Researcher: The target is a transcriptional regulator from Alphaproteobacteria: MPTNPEYVDWIVDQLSDFADVTTKRLFGGHAVLKDNLNFGLIFDDELYLKADEQNLQRFKSADSQQFTYQKADKTIYVSFWTVPETVIEDIDEFALWAHDAYDAALRAKKPKKKSKSK

The starting nanobody is: QVKLQQSGGGLVQPGGSLRLSCAASESIFSKHMMGWYRQAPGNQRELVATILTRGIAFYADSVKGRFTISRDNAKNTVYLQMNNLEPGDTAVYYCNLKGRDSRGNIVYYWGQGTQVTVSS

Modeller: All structures and binding effects here are computed rather than measured, and they may be mistaken.

Researcher: Numbering sequentially along each chain, the binder's CDR3 residue Arg100 forms a salt bridge with target Glu46, hydrogen-bonds to Tyr48 and lies against Gln65. Briefly: p.Arg100Lys and binding?

Modeller: It is predicted to impair it severely, and the mutant has no dependable docked position. Lysine keeps the charge, so the site probably needs arginine's reach or its flat guanidinium group, which donates several hydrogen bonds. The starting design remains our template, the best so far.

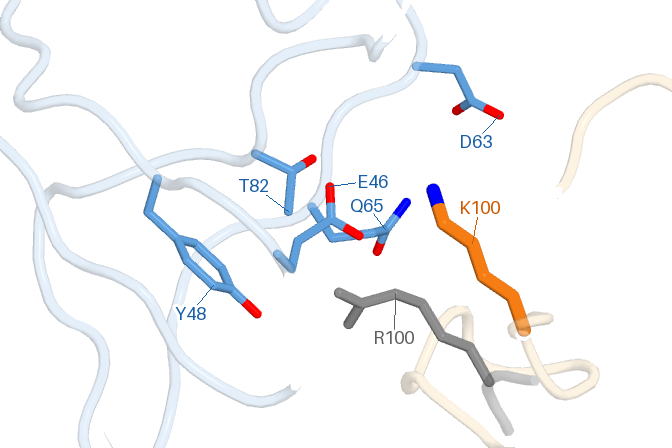
The p.Arg100Lys mutation near target Glu46, Tyr48 and Gln65, with the old side chain gray, the new one orange and target residues blue. The close-ups each come from a single predicted structure, whose polar contacts are dashed; a bond that most other predictions lack is treated as absent in the text.

Researcher: In CDR2, Phe58 rests on target Glu6, Tyr7 and Trp10. In CDR3, Lys98 pairs with Glu46 and hydrogen-bonds to the backbone of Asp44 and Asp45, while Gly104 grazes Gln65. Do p.Phe58Tyr, p.Lys98His and p.Gly104Thr together give better affinity than the template?

Modeller: No, far poorer predicted affinity, with no reliable placement. Histidine is shorter than lysine and mostly uncharged, so it may serve that acidic patch badly, but any of the three could be responsible.

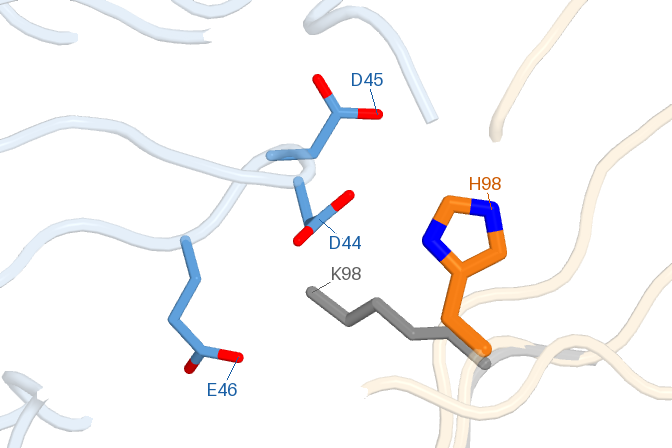
The p.Lys98His mutation, laid onto the template's pose beside target Asp44, Asp45 and Glu46.

Researcher: I'm curious whether p.Arg100Pro, replacing the arginine that meets target Glu46, Tyr48 and Gln65, leaves the target bound more firmly.

Modeller: No, less firmly in the prediction, and the binding geometry is uncertain. Proline offers neither charge nor hydrogen-bond donors, and it constrains the loop. Why it suffers less than lysine is unclear.

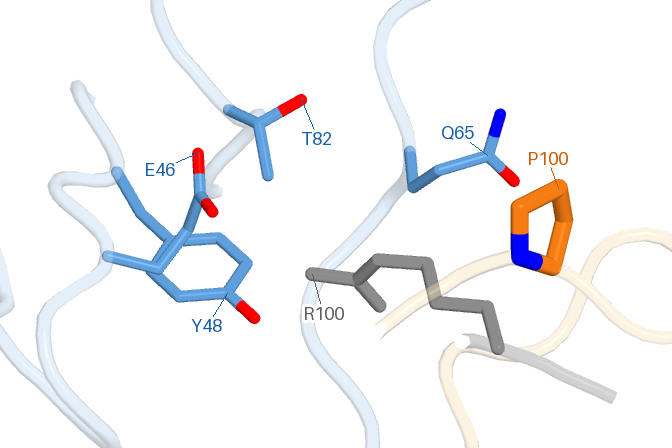
The p.Arg100Pro mutation with target Glu46, Tyr48, Gln65 and Thr82.

Researcher: The backbone of Tyr59 in CDR2 hydrogen-bonds to target Glu6. With p.Tyr59His plus p.Arg100Leu, at the partner of Glu46, is binding tightened or loosened?

Modeller: Greatly loosened, by the look of the prediction, and no convincing complex emerges. Leucine cannot form the salt bridge, which fits the other Arg100 results, though His59 may contribute too.

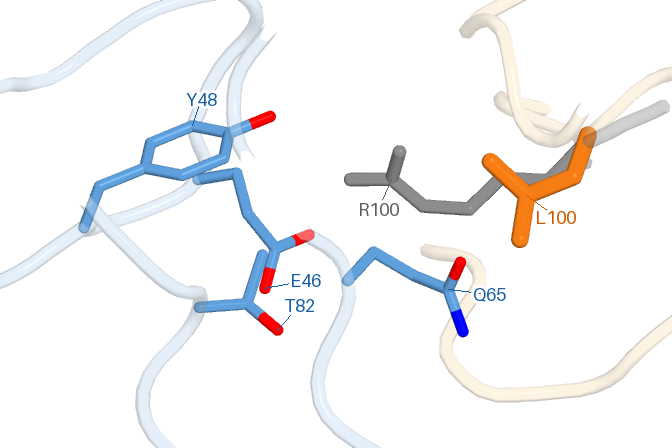
The p.Arg100Leu mutation with target Glu46, Tyr48, Gln65 and Thr82.

Researcher: His32 in CDR1 makes no persistent target contact. Thr53 in CDR2 hydrogen-bonds to target Glu85 through both backbone and side chain. How should the mutant with p.His32Asn and p.Thr53Tyr rank against the template?

Modeller: Above it in predicted binding, so it becomes the template. Asn32 still has no steady partner, and Tyr53 keeps only the backbone bond. Threonine's hydroxyl therefore seems dispensable, but the contacts don't explain the gain or say which mutation brings it.

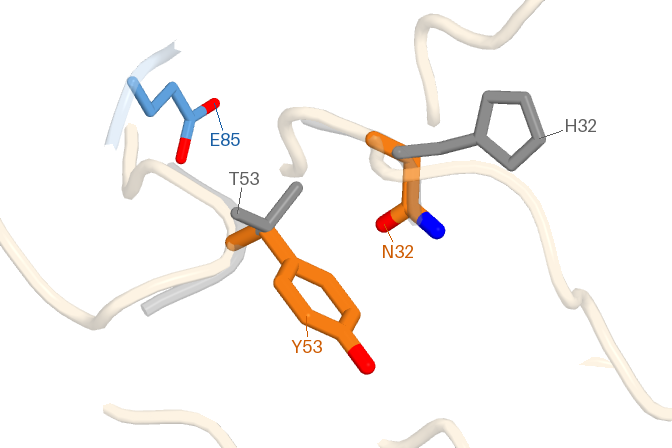
The p.Thr53Tyr and p.His32Asn mutations, shown with target Glu85.

Researcher: Tyr53 has that backbone bond to target Glu85, and Phe58 covers Glu6, Tyr7 and Trp10. Briefly: p.Tyr53Ser with p.Phe58Gly, and binding?

Modeller: The pair is predicted to impair it badly, leaving no trustworthy pose. Glycine removes the whole ring that lies against the target's Tyr7 and Trp10 helix. That is my main suspect, although the serine isn't tested separately.

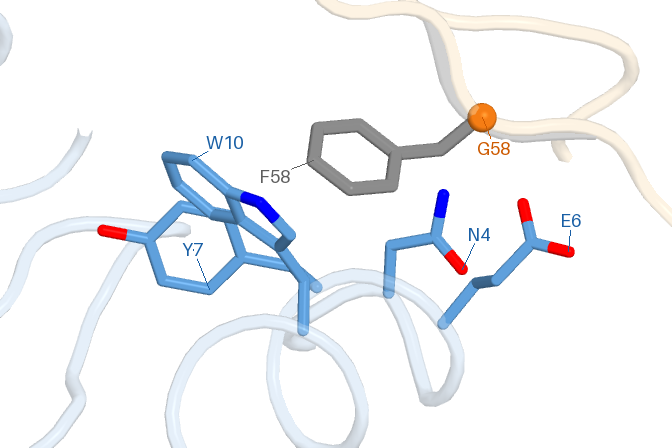
The p.Phe58Gly mutation, laid onto the template's pose near target Asn4, Glu6, Tyr7 and Trp10.

Researcher: Ile56 in CDR2 sits against target Trp10 and Glu89. In this template, Arg100 pairs with Glu46 and touches Gln65. Does p.Ile56Leu with p.Arg100Lys give better affinity?

Modeller: No, the computed affinity is much poorer and the docking is unresolved. Lys100 was already very costly alone, so this says little about leucine at 56.

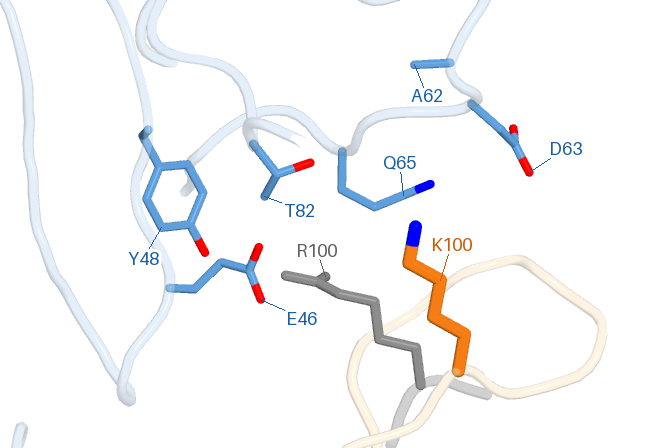
The p.Arg100Lys mutation with nearby target residues, including Glu46, Tyr48 and Gln65.

Researcher: In CDR3, Gly104 brushes target Gln65 and Ile106 leans on Asp44. Do p.Gly104Asp and p.Ile106Pro leave the target bound more firmly?

Modeller: No, much less firmly as modelled, with no settled arrangement. Aspartate brings negative charge toward an already acidic surface, and losing a glycine while adding a proline could distort the loop. Either might be enough.

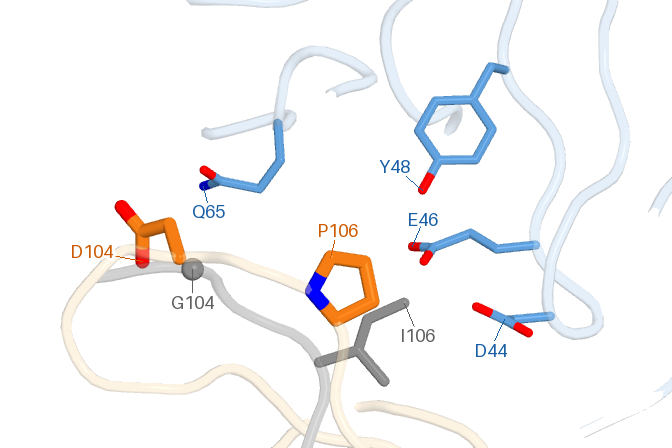
The p.Ile106Pro and p.Gly104Asp mutations with target Asp44, Glu46, Tyr48 and Gln65.

Researcher: With p.Ile106Phe alone, at that same contact with target Asp44, is binding tightened or loosened?

Modeller: Sharply loosened, the prediction suggests, and the mutant cannot be placed with confidence. Both residues are hydrophobic, so shape is the likely problem: the space beside Asp44 may not take a rigid ring.

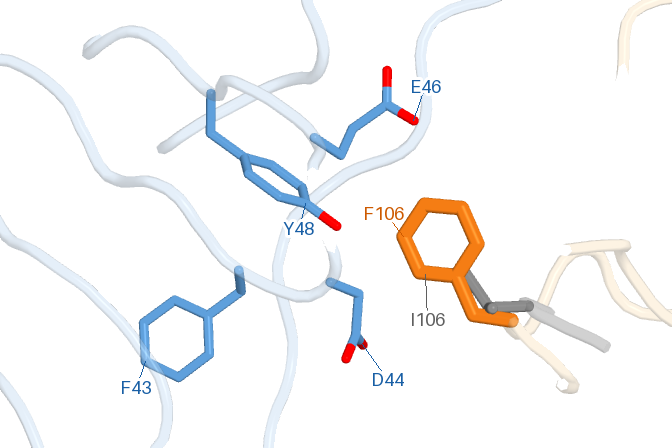
The p.Ile106Phe mutation with target Phe43, Asp44, Glu46 and Tyr48.

Researcher: Tyr53 bonds to target Glu85 through its backbone, Gly99 in CDR3 has no lasting contact, and Ile106 touches Asp44. Where does the mutant with p.Tyr53Pro, p.Gly99Thr and p.Ile106Val rank?

Modeller: Far above the template in predicted binding, and all three are carried forward. Pro53, which has no backbone NH, only skims Glu85, and Thr99 has no steady partner. Val106 keeps the Asp44 contact, and Lys98 now also presses against Glu46. Proline and threonine might stiffen their loops in a useful shape, and valine may fit more easily, but the credit can't be divided.

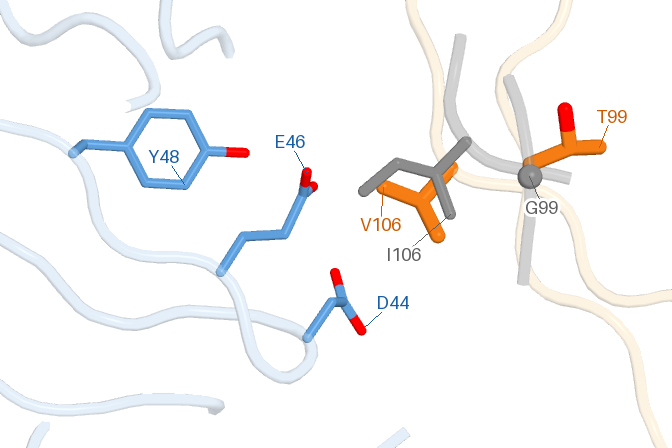
The p.Ile106Val and p.Gly99Thr mutations, shown with target Asp44, Glu46 and Tyr48.

Researcher: Asn105 in CDR3 makes only glancing contact with target Thr68. Briefly: p.Asn105Leu and binding?

Modeller: It is predicted to improve it, giving a new template. Leu105 lies along the target strand at Thr68, Tyr69 and Gln70. Elsewhere, Arg103 gains a backbone hydrogen bond to Tyr77 and Tyr108 settles against Asp44, while Lys98 loses its extra packing with Glu46. Leucine probably covers the strand's nonpolar atoms better than asparagine and helps seat the loop tip.

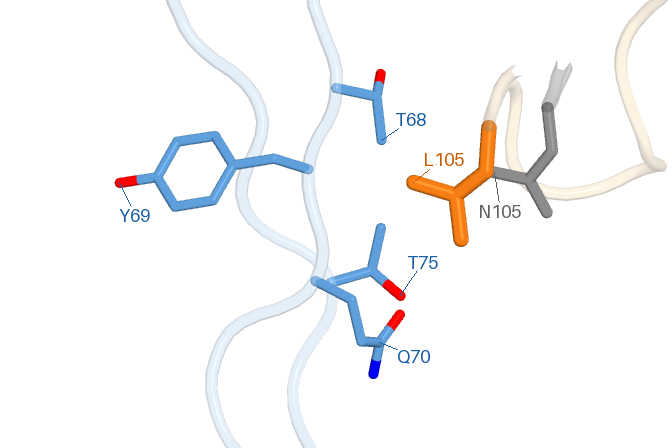
The p.Asn105Leu mutation with target Thr68, Tyr69, Gln70 and Thr75.

Researcher: Arg54 in CDR2 forms a salt bridge with target Glu89, lies on Glu85 and Thr86, and bonds to Glu85 through its backbone. Does p.Arg54Val give better affinity than the template?

Modeller: No, poorer predicted affinity. Val54 merely rests on Glu85, and the other interactions are gone. This acidic helix seems to prefer a long, positive side chain.

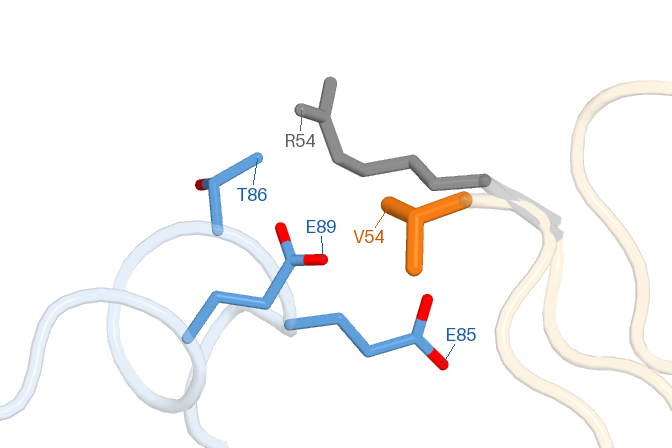
The p.Arg54Val mutation with target Glu85, Thr86 and Glu89.

Researcher: Tyr59 has its backbone bond to target Glu6, and Val106 touches Asp44. Tyr108 in CDR3 lies against Met1 and Asp44, also hydrogen-bonding to the latter. I wonder whether p.Tyr59Phe, p.Val106Leu and p.Tyr108His leave the target bound more firmly.

Modeller: No, they are expected to hold it less firmly. Phe59 retains the backbone bond, and Leu106 reaches Phe43 as well as Asp44. His108 keeps the Met1 contact and the hydrogen bond but no longer packs against Asp44. The smaller ring or crowding at 106 could be the cause. Either way, touching an extra target residue doesn't guarantee a gain.

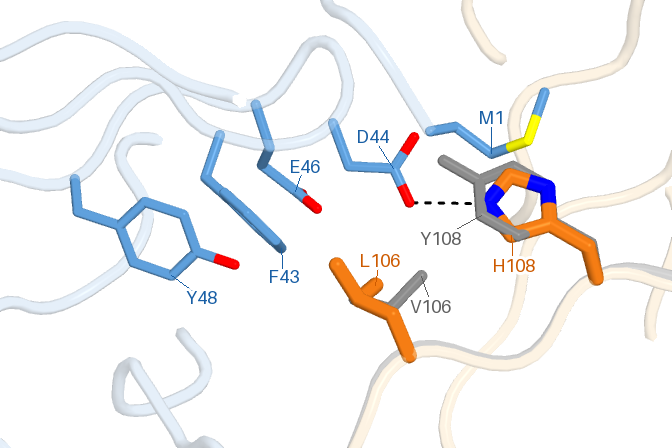
The p.Tyr108His and p.Val106Leu mutations with target residues including Met1, Phe43 and Asp44.

Researcher: With p.Phe58Val alone, replacing the ring over target Glu6, Tyr7 and Trp10, is binding tightened or loosened?

Modeller: Loosened a great deal, going by the prediction. Val58 touches Asn4, Glu6 and Tyr7 but misses Trp10, so aromatic packing on the tryptophan probably matters. The earlier mutant carrying tyrosine here also fared badly, though with other mutations, so I can't say that any ring would do.

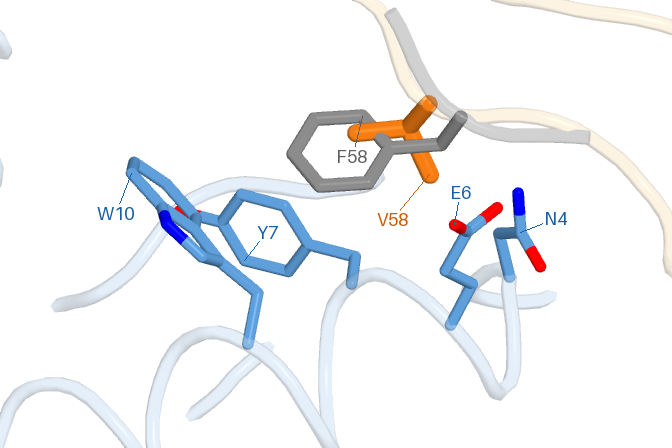
The p.Phe58Val mutation with target Asn4, Glu6, Tyr7 and Trp10.

Researcher: Arg54 spans target Glu85, Thr86 and Glu89, and its neighbour Gly55 just brushes Glu85. How should p.Arg54Tyr with p.Gly55Tyr rank?

Modeller: Below the template for predicted binding. Tyr54 preserves the backbone bond and the contacts with Glu85 and Thr86, but loses the Glu89 salt bridge. Tyr55 hardly engages Glu85, although Ile56 gains packing and a backbone bond there. Both replacements of Arg54 lose the charge pair, which suggests it matters, though Tyr55 may share the blame.

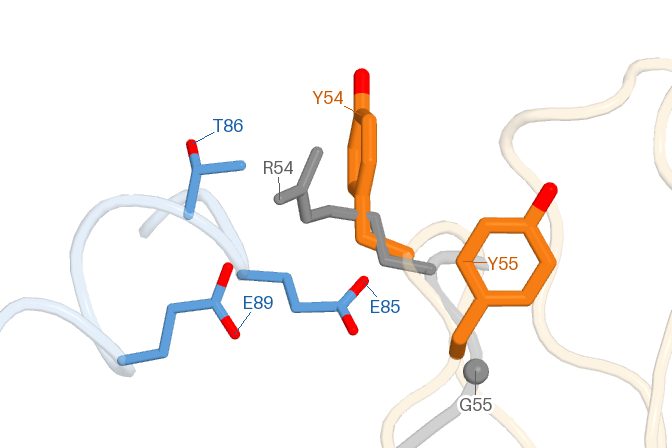
The p.Arg54Tyr and p.Gly55Tyr mutations with target Glu85, Thr86 and Glu89.

Researcher: At the CDR3 tip, Arg103 hydrogen-bonds to target Gln70 and has the backbone bond to Tyr77. Gly104 grazes Thr68, and Leu105 covers Thr68, Tyr69 and Gln70. Briefly: p.Arg103Gln, p.Gly104Leu and p.Leu105His, and binding?

Modeller: Together they are predicted to impair it heavily. Gln103 has no stable contact, Leu104 lies against Gln65, and His105 trades leucine's broad packing for a hydrogen bond to Gln70. Lys98 regains its packing on Glu46. The tip seems to lose much of its hold on the target's strands, though no single mutation can be blamed.

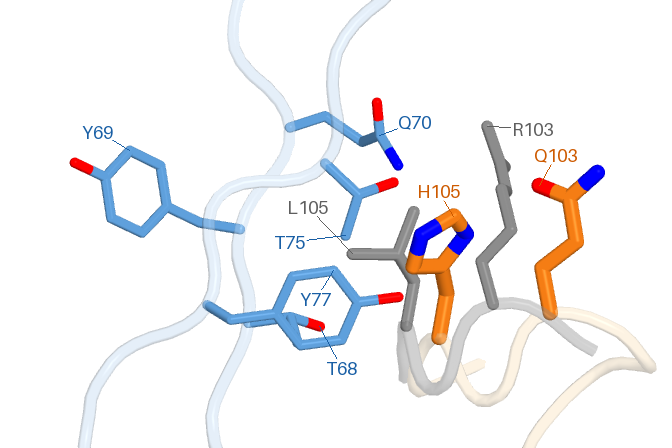
The p.Leu105His and p.Arg103Gln mutations with target Thr68, Tyr69, Gln70, Thr75 and Tyr77.

Researcher: Which design is best overall, and what does this target want from a binder?

Modeller: The best is the template carrying p.His32Asn, p.Thr53Pro, p.Gly99Thr, p.Asn105Leu and p.Ile106Val. It is predicted to bind far better than the start, with a confidently modelled interface. Its sequence is: QVKLQQSGGGLVQPGGSLRLSCAASESIFSKNMMGWYRQAPGNQRELVATILPRGIAFYADSVKGRFTISRDNAKNTVYLQMNNLEPGDTAVYYCNLKTRDSRGLVVYYWGQGTQVTVSS

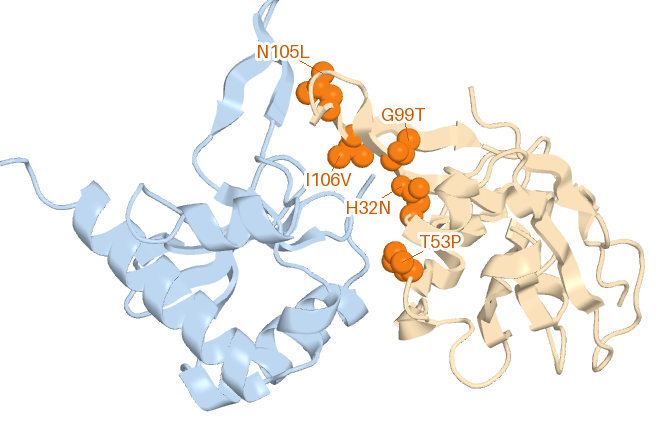
The whole final complex, with the target pale blue, the binder pale orange and side chains that differ from the start as orange spheres.

Modeller: The predictions favor positive side chains facing the target's acidic residues: arginine at binder position 100 for Glu46 and Tyr48, arginine at 54 for Glu89 and, less certainly, lysine at 98 for Asp44 and Glu46. They favor phenylalanine at 58 over target Tyr7 and Trp10, leucine at 105 along the strand from Thr68 to Gln70, and a compact branched residue such as valine at 106 beside Asp44. Arg103, reaching Gln70 and Tyr77, and Tyr108, on Met1 and Asp44, look worth keeping, as do Asn32, Pro53 and Thr99, though none is tested alone.

They argue against replacing Arg100, even with lysine, and against removing the charge at 54, shrinking Phe58 or putting a bulky ring at 106. Every mutant that replaces Gly104 also does much worse in the predictions, always alongside other mutations, so glycine is the cautious choice there.